The starting design is a 75-residue minibinder against ribonuclease VapC from Betaproteobacteria. All structures and binding outcomes here are computer predictions, not measurements.

Target sequence: MFRATSSPAHQRLRLALRRREPVFMVEVVYQELLQGARDAAHFIRLQTELDALPVWNAADSLELHRQAAMLYARCRWLGLTVRSPHDCVIAASAVESGLPLLHDDRDFVALAAAEPRLTFVT

Starting design: MSERVKEQLIKYYLKVFGGDGNEEIAKKYVDRPEEGNFLIVVKFKSKDSKFLKSLLKLAREEVKELKKKLKKLKQ

Computed backbone of the complex, before any changes:
Amino acid sequence: MFRATSSPAHQRLRLALRRREPVFMVEVVYQELLQGARDAAHFIRLQTELDALPVWNAADSLELHRQAAMLYARCRWLGLTVRSPHDCVIAASAVESGLPLLHDDRDFVALAAAEPRLTFVT
Amino acid sequence: MSERVKEQLIKYYLKVFGGDGNEEIAKKYVDRPEEGNFLIVVKFKSKDSKFLKSLLKLAREEVKELKKKLKKLKQ
Repeated sequence: MFRATSSPAHQRLRLALRRREPVFMVEVVYQELLQGARDAAHFIRLQTELDALPVWNAADSLELHRQAAMLYARCRWLGLTVRSPHDCVIAASAVESGLPLLHDDRDFVALAAAEPRLTFVT
Repeated sequence: MSERVKEQLIKYYLKVFGGDGNEEIAKKYVDRPEEGNFLIVVKFKSKDSKFLKSLLKLAREEVKELKKKLKKLKQ
């Protein structure tokens, strides 16, 4: 049985970097990756390395979070499950920036039903 | 490209280029036509250390390339 050594999302990321397409992180993803550090020394190394990537943030963080909250609420009204509030912040960030989202989490496909402006990397 | 995305790219290029004195170069670099799609927002649920290592390696290589381009632009 053959298994892919990397996910389609991982392969697409490698393609983006080979093509020199800038790859942004949003702030909550930066936080999520740092939270995975094993110890203080690893945290510092990881922080230094992640700082090599551009980070997008909204000029008005409160308004971004209002949009994330609205998206979360719309999902609930439609009967869709949102497992992480961070996903709504990430989706709102992708919408506000106009940047397509690269992900390997099927929860974002469900979010697109509640937010048609959310686009994905192909 | 939205104005906010341009601002964030200029900020990033300034950081890579070493700060003050390079703002005009960073702005010109953002406005230059380049092949390919620009600007991908990233979210992964996977905590696979191989993926993270690949991401960081590719980011480091991009920083090296940007520094080479800065050197050429200052000639």

The binder's helix 1 lies across target P22, F24 and W56. A long loop pairs its backbone with the target around F24 and L102, and helix 3 rests against the target helices bearing L13 and E49. Each round changes binder residues in the working design, the best so far, beginning with this one.

## Round 1: G36 and L55

Binder G36 has no steady partner, while L55 touches target L13 and L53. In what direction, if any, do G36→W and L55→V move binding?

Prediction: Neither; it stays about level, so the working design stands.

W36 reaches target P22, and V55 meets target L13 and L17. Lost contacts in the binder's loop may offset these gains.

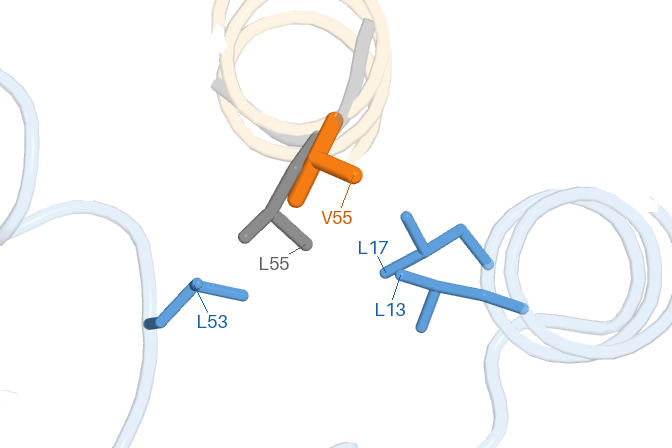
L55→V beside target L13, L17 and L53, with the old side chain gray, the new one orange and target residues blue. The close-ups each come from a single predicted structure, whose polar contacts are dashed; the description keeps to bonds found in a majority of the models.

## Round 2: R4 and L55

Binder R4 lies against target W56 and A59 and hydrogen-bonds to N57; binder L55 meets target leucines. Should you prioritize R4→S with L55→E?

Prediction: No; binding falls, and the pair is dropped.

S4 only grazes target W56, while E55 forms a salt bridge with target R14. That bridge probably cannot repay the lost hydrogen bonds and nonpolar packing.

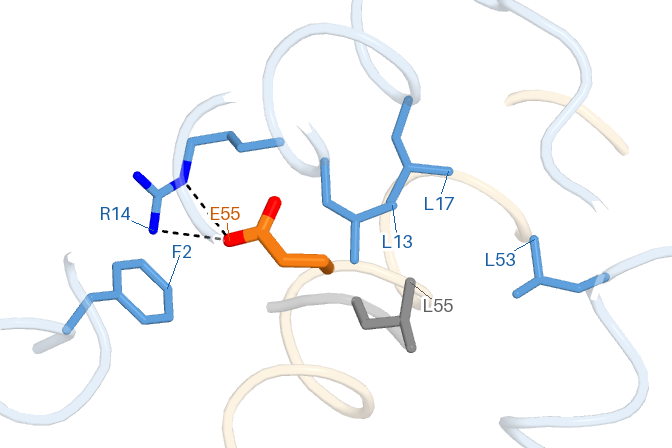
L55→E near target L13, R14, L17 and L53.

## Round 3: Q8, V41 and L56

Binder Q8 touches target F24 and W56, V41 pairs its backbone with target P100 and L102, and L56 meets target E49 and L50. What are Q8→S, V41→Y and L56→W likely to do to binding?

Prediction: Likely diminish it, so none is kept.

W56 retains the leucine's partners, but S8 loses target W56 and Y41 loses its backbone bonds. The bulky tyrosine may push the loop out of alignment.

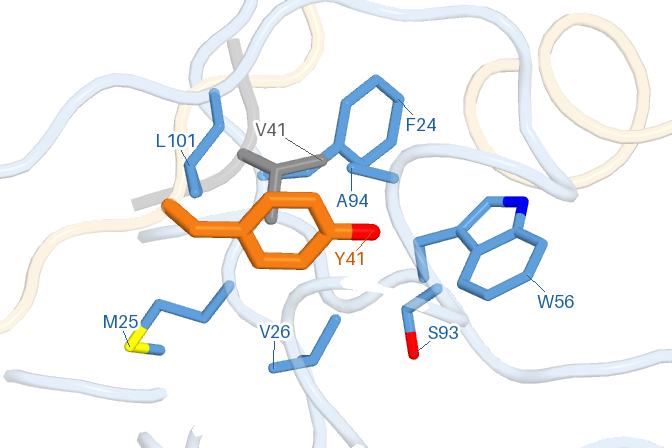
V41→Y among target F24, V26, A94 and L101.

## Round 4: Y12, L39 and K69

Binder Y12 covers target A52, L53 and P54, L39 touches target P22, F24 and L99, and K69 sits near the like-charged target R20. Do Y12→H, L39→I and K69→E undermine the working design?

Prediction: No, the variant keeps pace, without replacing it.

H12 preserves tyrosine's contacts, including a hydrogen bond to target A52's backbone, suggesting another ring can serve. I39 makes only glancing contact, perhaps offsetting the relief of charge repulsion.

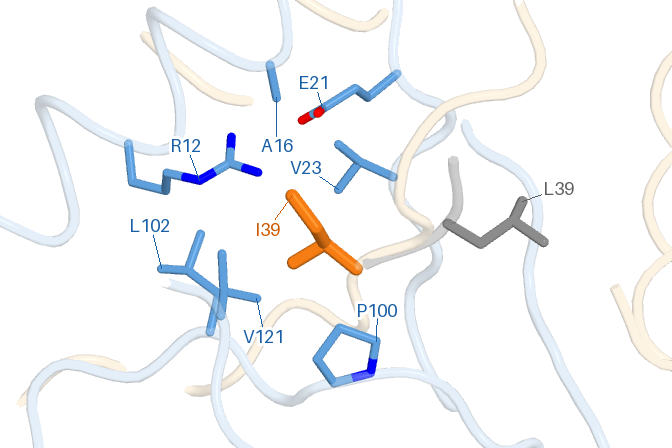
L39→I near target V23, P100 and L102, with the old binder laid onto the new pose.

## Round 5: L9, L39 and K45

Binder L9 and L39 both rest on target P22 and F24, and K45 touches target D104. Which way, if any, do L9→F, L39→S and K45→E move binding?

Prediction: Sharply downward; all are discarded.

The binder cannot be placed reliably, leaving its contacts unknown. Disturbed nonpolar packing and an acid near target D104 are both plausible causes.

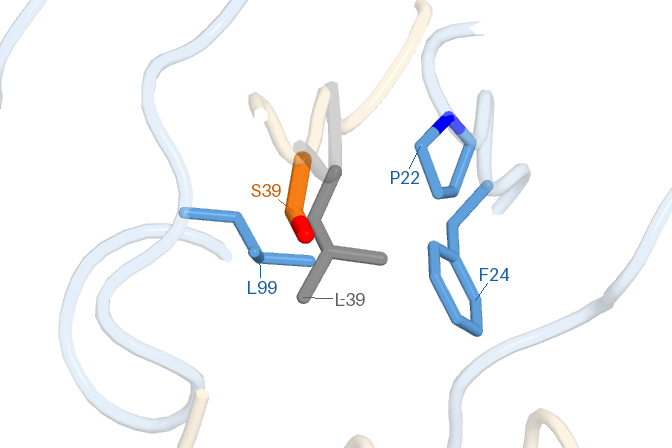
L39→S beside target P22, F24 and L99.

## Round 6: Y12, I40 and F44

Binder Y12 bonds to target A52, I40 nestles against target V23, L102 and V121, and F44 touches target L13. Do Y12→V, I40→F and F44→K deserve priority?

Prediction: No; binding falls steeply, and they are set aside.

No dependable pose emerges. Removing aromatic rings while enlarging a residue in the paired loop could disrupt several patches at once.

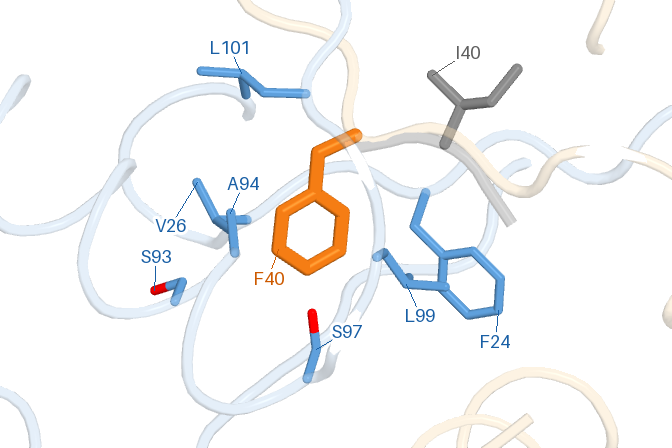
I40→F among target F24, V26, L99 and L101.

## Round 7: V42 and K45

Binder V42 touches target V23 and pairs with F24's backbone; binder K45 meets target D104. What are V42→I and K45→G likely to do to binding?

Prediction: Likely very little, so the working design stays.

G45 has no steady contact, and I42 brushes target V29, L101 and L102. Binder L39 now pairs with target F24, suggesting that the loop compensates by sliding.

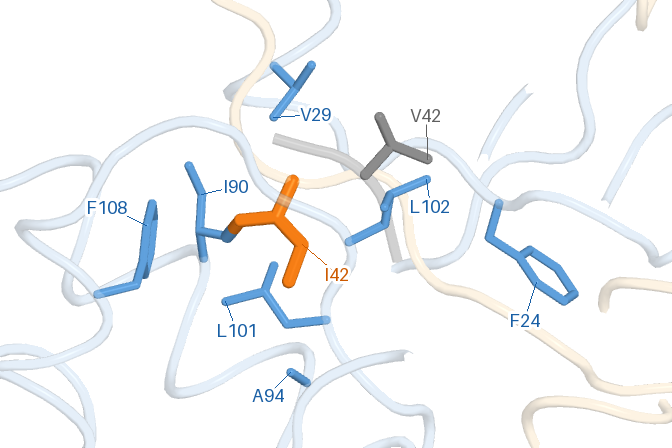
V42→I near target F24, V29, L101 and L102.

## Round 8: I40 and A59

Binder I40 sits against target V23, L102 and V121, and binder A59 against target L53. Do I40→K and A59→L undermine the existing fit?

Prediction: Yes, severely; neither is kept.

The binder's placement becomes uncertain. Lysine may bring a charge into a nonpolar site, and leucine may crowd the space that alanine fills.

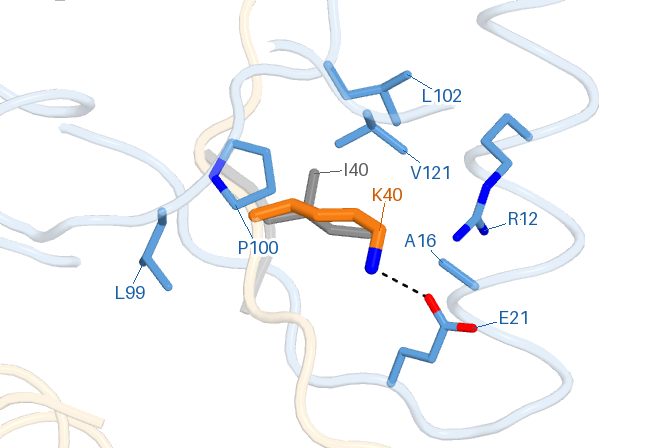
I40→K near target P100, L102 and V121.

## Round 9: Y12 and S46

Binder Y12 spans target A52 to P54, while S46 has no regular partner. In what direction, if any, do Y12→I and S46→L shift binding?

Prediction: Far downward, so both are dropped.

There is no trustworthy pose to inspect. Isoleucine, like valine, lacks the flat ring and hydrogen-bonding group shared by tyrosine and histidine, though S46→L could also contribute.

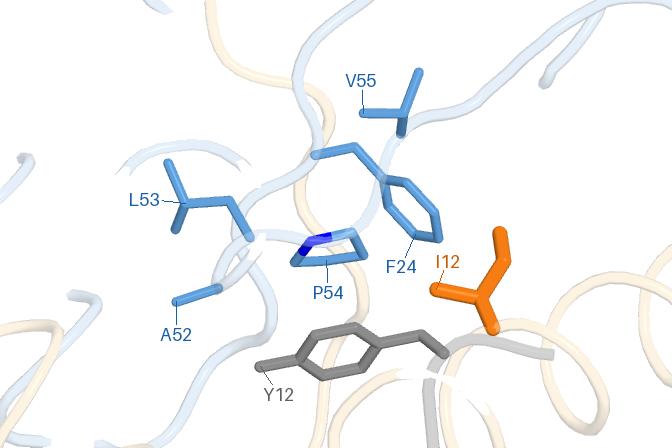
Y12→I near target A52, L53 and P54, with the variant laid onto the earlier design's pose.

## Round 10: K15 and N37

Binder K15 hydrogen-bonds to target D51's backbone, and N37 makes no lasting contact. Should K15→Y with N37→K move up your queue?

Prediction: No particular reason; binding is about unchanged, and the working design remains.

Y15 only skims target D51, and K37 stays free. A new salt bridge from binder E65 to target R20 may balance the lost bond.

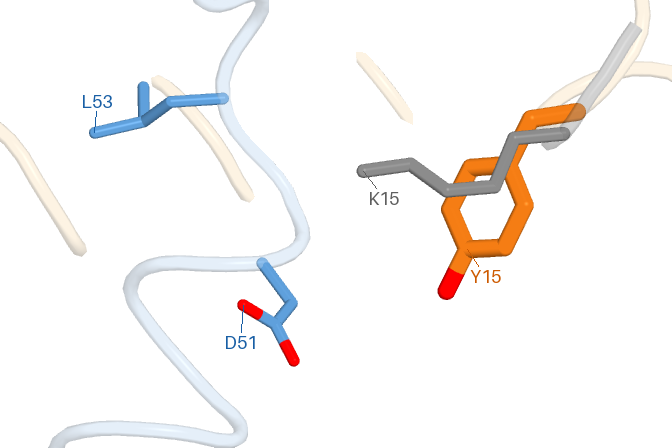
K15→Y beside target D51 and L53.

## Round 11: Y12, Y13 and F51

Binder Y12 covers target A52 to P54, Y13 grazes target P22, and F51 touches target H10 and L13. What is the likely effect of Y12→E, Y13→I and F51→T?

Prediction: Much weaker binding; none carries forward.

No reliable arrangement is found. Losing aromatic surface from both contacting helices is a plausible cause, but the changes cannot be separated.

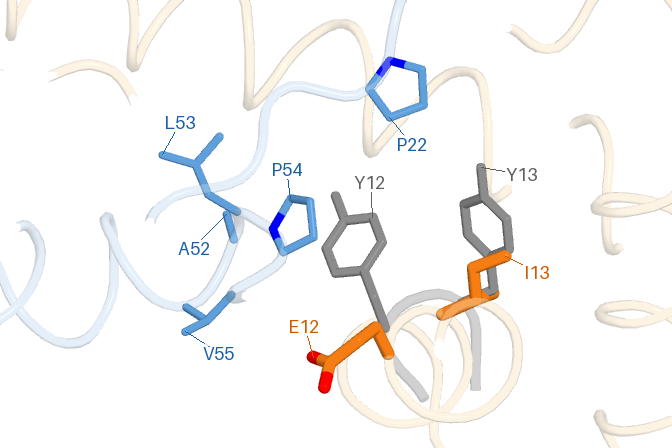
Y12→E and Y13→I near target P22, A52 and P54, with the variant laid onto the earlier design's pose.

## Round 12: K15 and F44

Binder K15 bonds to target D51, and F44 leans on target L13. Do K15→R and F44→L undercut what the working design does well?

Prediction: No, binding holds about level, and the changes are not adopted.

R15 hydrogen-bonds to the backbones of target D51 and L53, while L44 loses steady contact. The gain and loss may cancel.

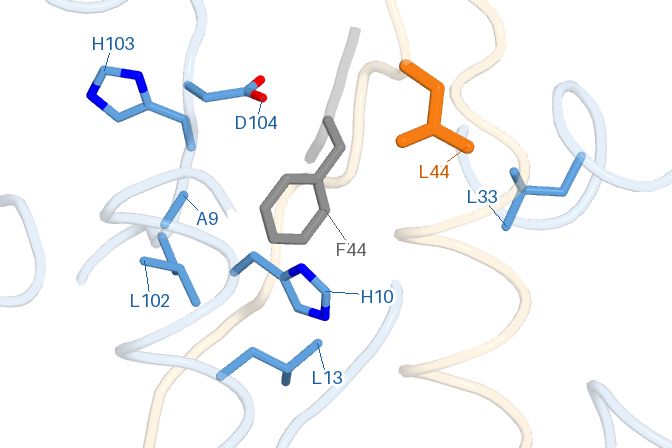
F44→L near target A9, H10, L13 and D104.

## Round 13: V41, V42 and L55

Binder V41 touches target V26, L99 and L101, V42 touches target V23, and L55 meets target L13 and L53. Which way, if any, do V41→M, V42→S and L55→I move binding?

Prediction: Upward. This becomes the working design.

M41 meets target V23 and M25 and pairs with F24. S42 pairs with target L102 and touches H103 and F108, while I55 spans target L13, R14 and L17. The loop appears to slide by one residue. Round 7 hints at similar sliding without benefit, so these side chains may suit the shifted arrangement better.

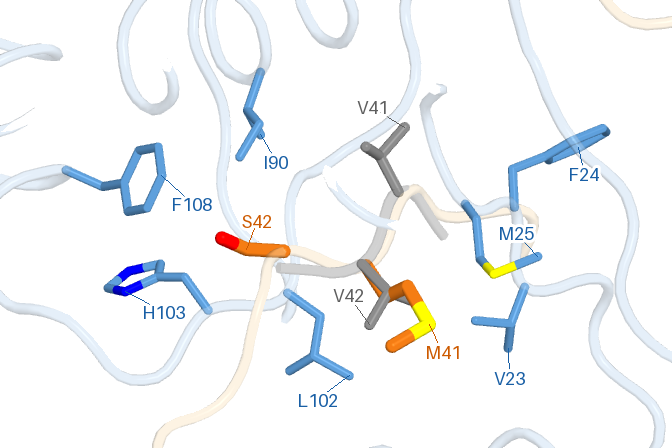
V41→M and V42→S among target V23, F24, M25, L102 and F108.

## Round 14: N37 and F38

Binder N37 now touches target E21, and F38 rests on target P22 and L99. Should you prioritize N37→E with F38→M?

Prediction: No; binding drops sharply, and both are rejected.

The pose is too uncertain to read. Glutamate may repel target E21, and flexible methionine may support the loop less well than a ring.

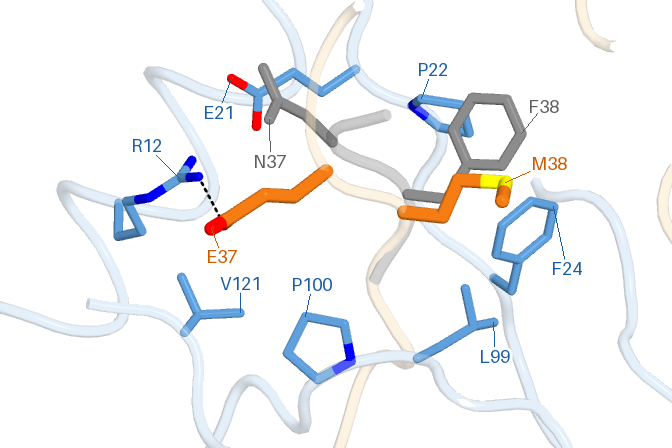
N37→E and F38→M near target E21, P22 and L99.

## Round 15: K47 and E62

Binder K47 lacks a steady partner, and E62 forms a salt bridge with target R20. What are K47→V and E62→N likely to do to binding?

Prediction: Likely enhance it. Both join the working design.

N62 still touches target R20 and hydrogen-bonds to L17's backbone, while V47 brushes target L33. Binder K69 no longer sits close to target R20. The new bond and reduced repulsion may outweigh the lost bridge.

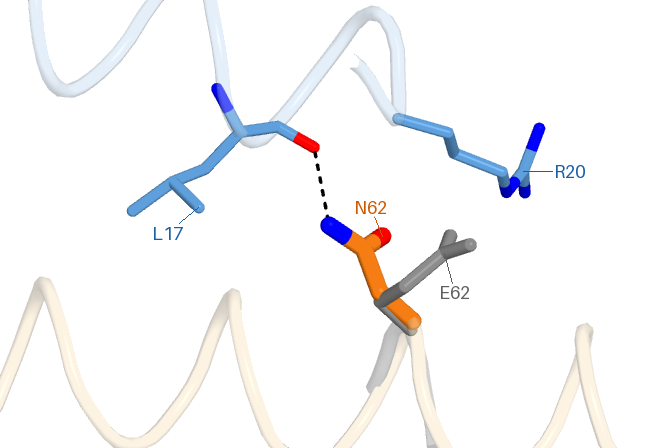
E62→N beside target L17 and R20.

## Round 16: F44 and E65

Binder F44 now contacts target A9, H10, L13, L102 and D104, and E65 touches target R20. Do F44→Y and E65→P undermine this fit?

Prediction: Yes, binding weakens, so neither stays.

Y44 adds a hydrogen bond to target A9's backbone but loses L102, and P65 scarcely reaches target R20. Proline, which lacks a backbone hydrogen-bond donor, may also distort helix 3.

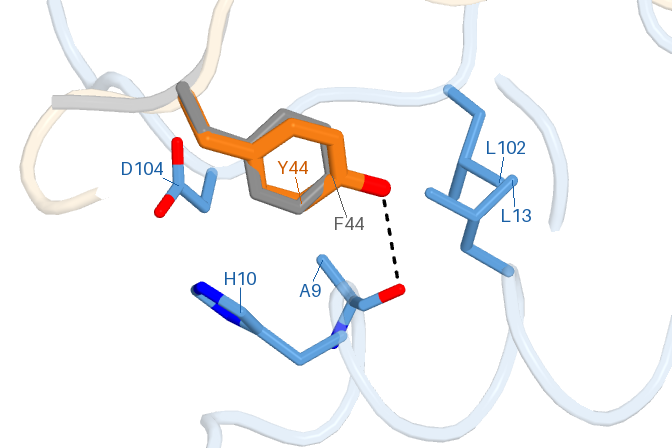
F44→Y among target A9, H10, L13, L102 and D104.

## Round 17: V16 and F38

Binder V16 has no stable contact, and F38 lies on target P22 and L99. In what direction, if any, do V16→Q and F38→P move binding?

Prediction: Upward, and both are carried forward.

Q16 hydrogen-bonds to target D51's backbone. P38 keeps phenylalanine's partners and adds target F24. In a loop, proline's rigidity may hold a useful shape, although either change could explain the gain.

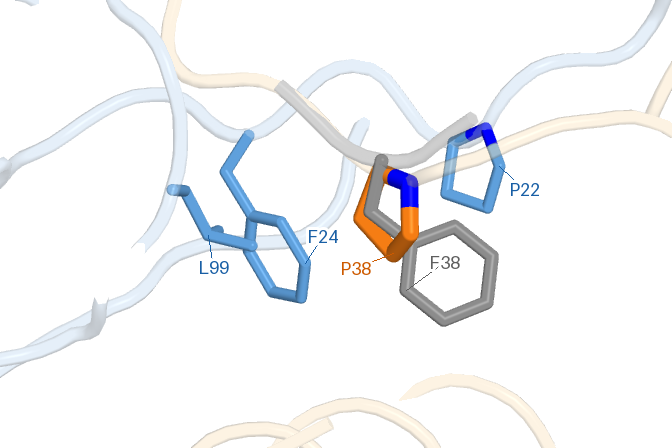
F38→P against target P22, F24 and L99.

## What the target favors

The best design overall comes from round 17 and is predicted to bind far better than the start, with a confidently modelled interface. It carries V16→Q, F38→P, V41→M, V42→S, K47→V, L55→I and E62→N.

Final design: MSERVKEQLIKYYLKQFGGDGNEEIAKKYVDRPEEGNPLIMSKFKSVDSKFLKSILKLARENVKELKKKLKKLKQ

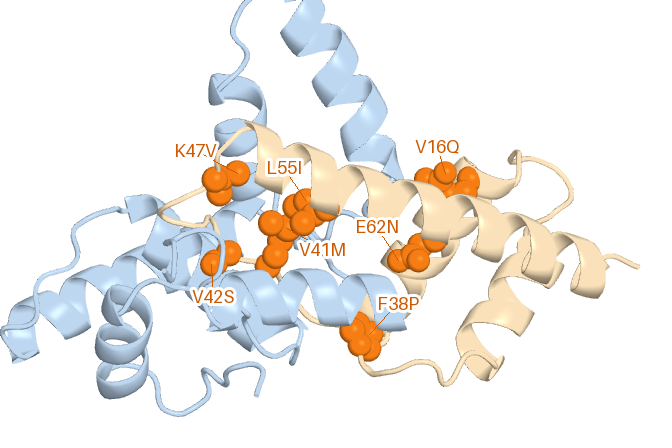
The final complex, with the target pale blue, the binder pale orange and side chains that differ from the start as orange spheres.

The predictions favor a binder loop whose residues 39 to 42 pair with the target backbone around F24 and L102. Nonpolar P38, L39, I40 and M41 cover the neighboring surface, followed by a small serine at 42. Binder K43 supplies a positive charge for target E32 and D87, and F44 lays a ring against target H10 and L13.

On helix 1, they favor nonpolar V5 and L9 against target F24, a long arginine at 4 for target W56 and N57, a hydrogen-bonding ring at 12, and hydrogen-bond donors at 15 and 16 near target D51. On helix 3, they favor nonpolar residues at 51, 55 and 58 along target L13 and L17, with a small residue at 59 and a neutral amide at 62.

They disfavor charge at binder positions 40 and 55, aromatic bulk at 40 and 41, loss of the ring at 12, an acid beside target E21, and proline in helix 3. Because every round combines changes, each of these preferences remains an inference.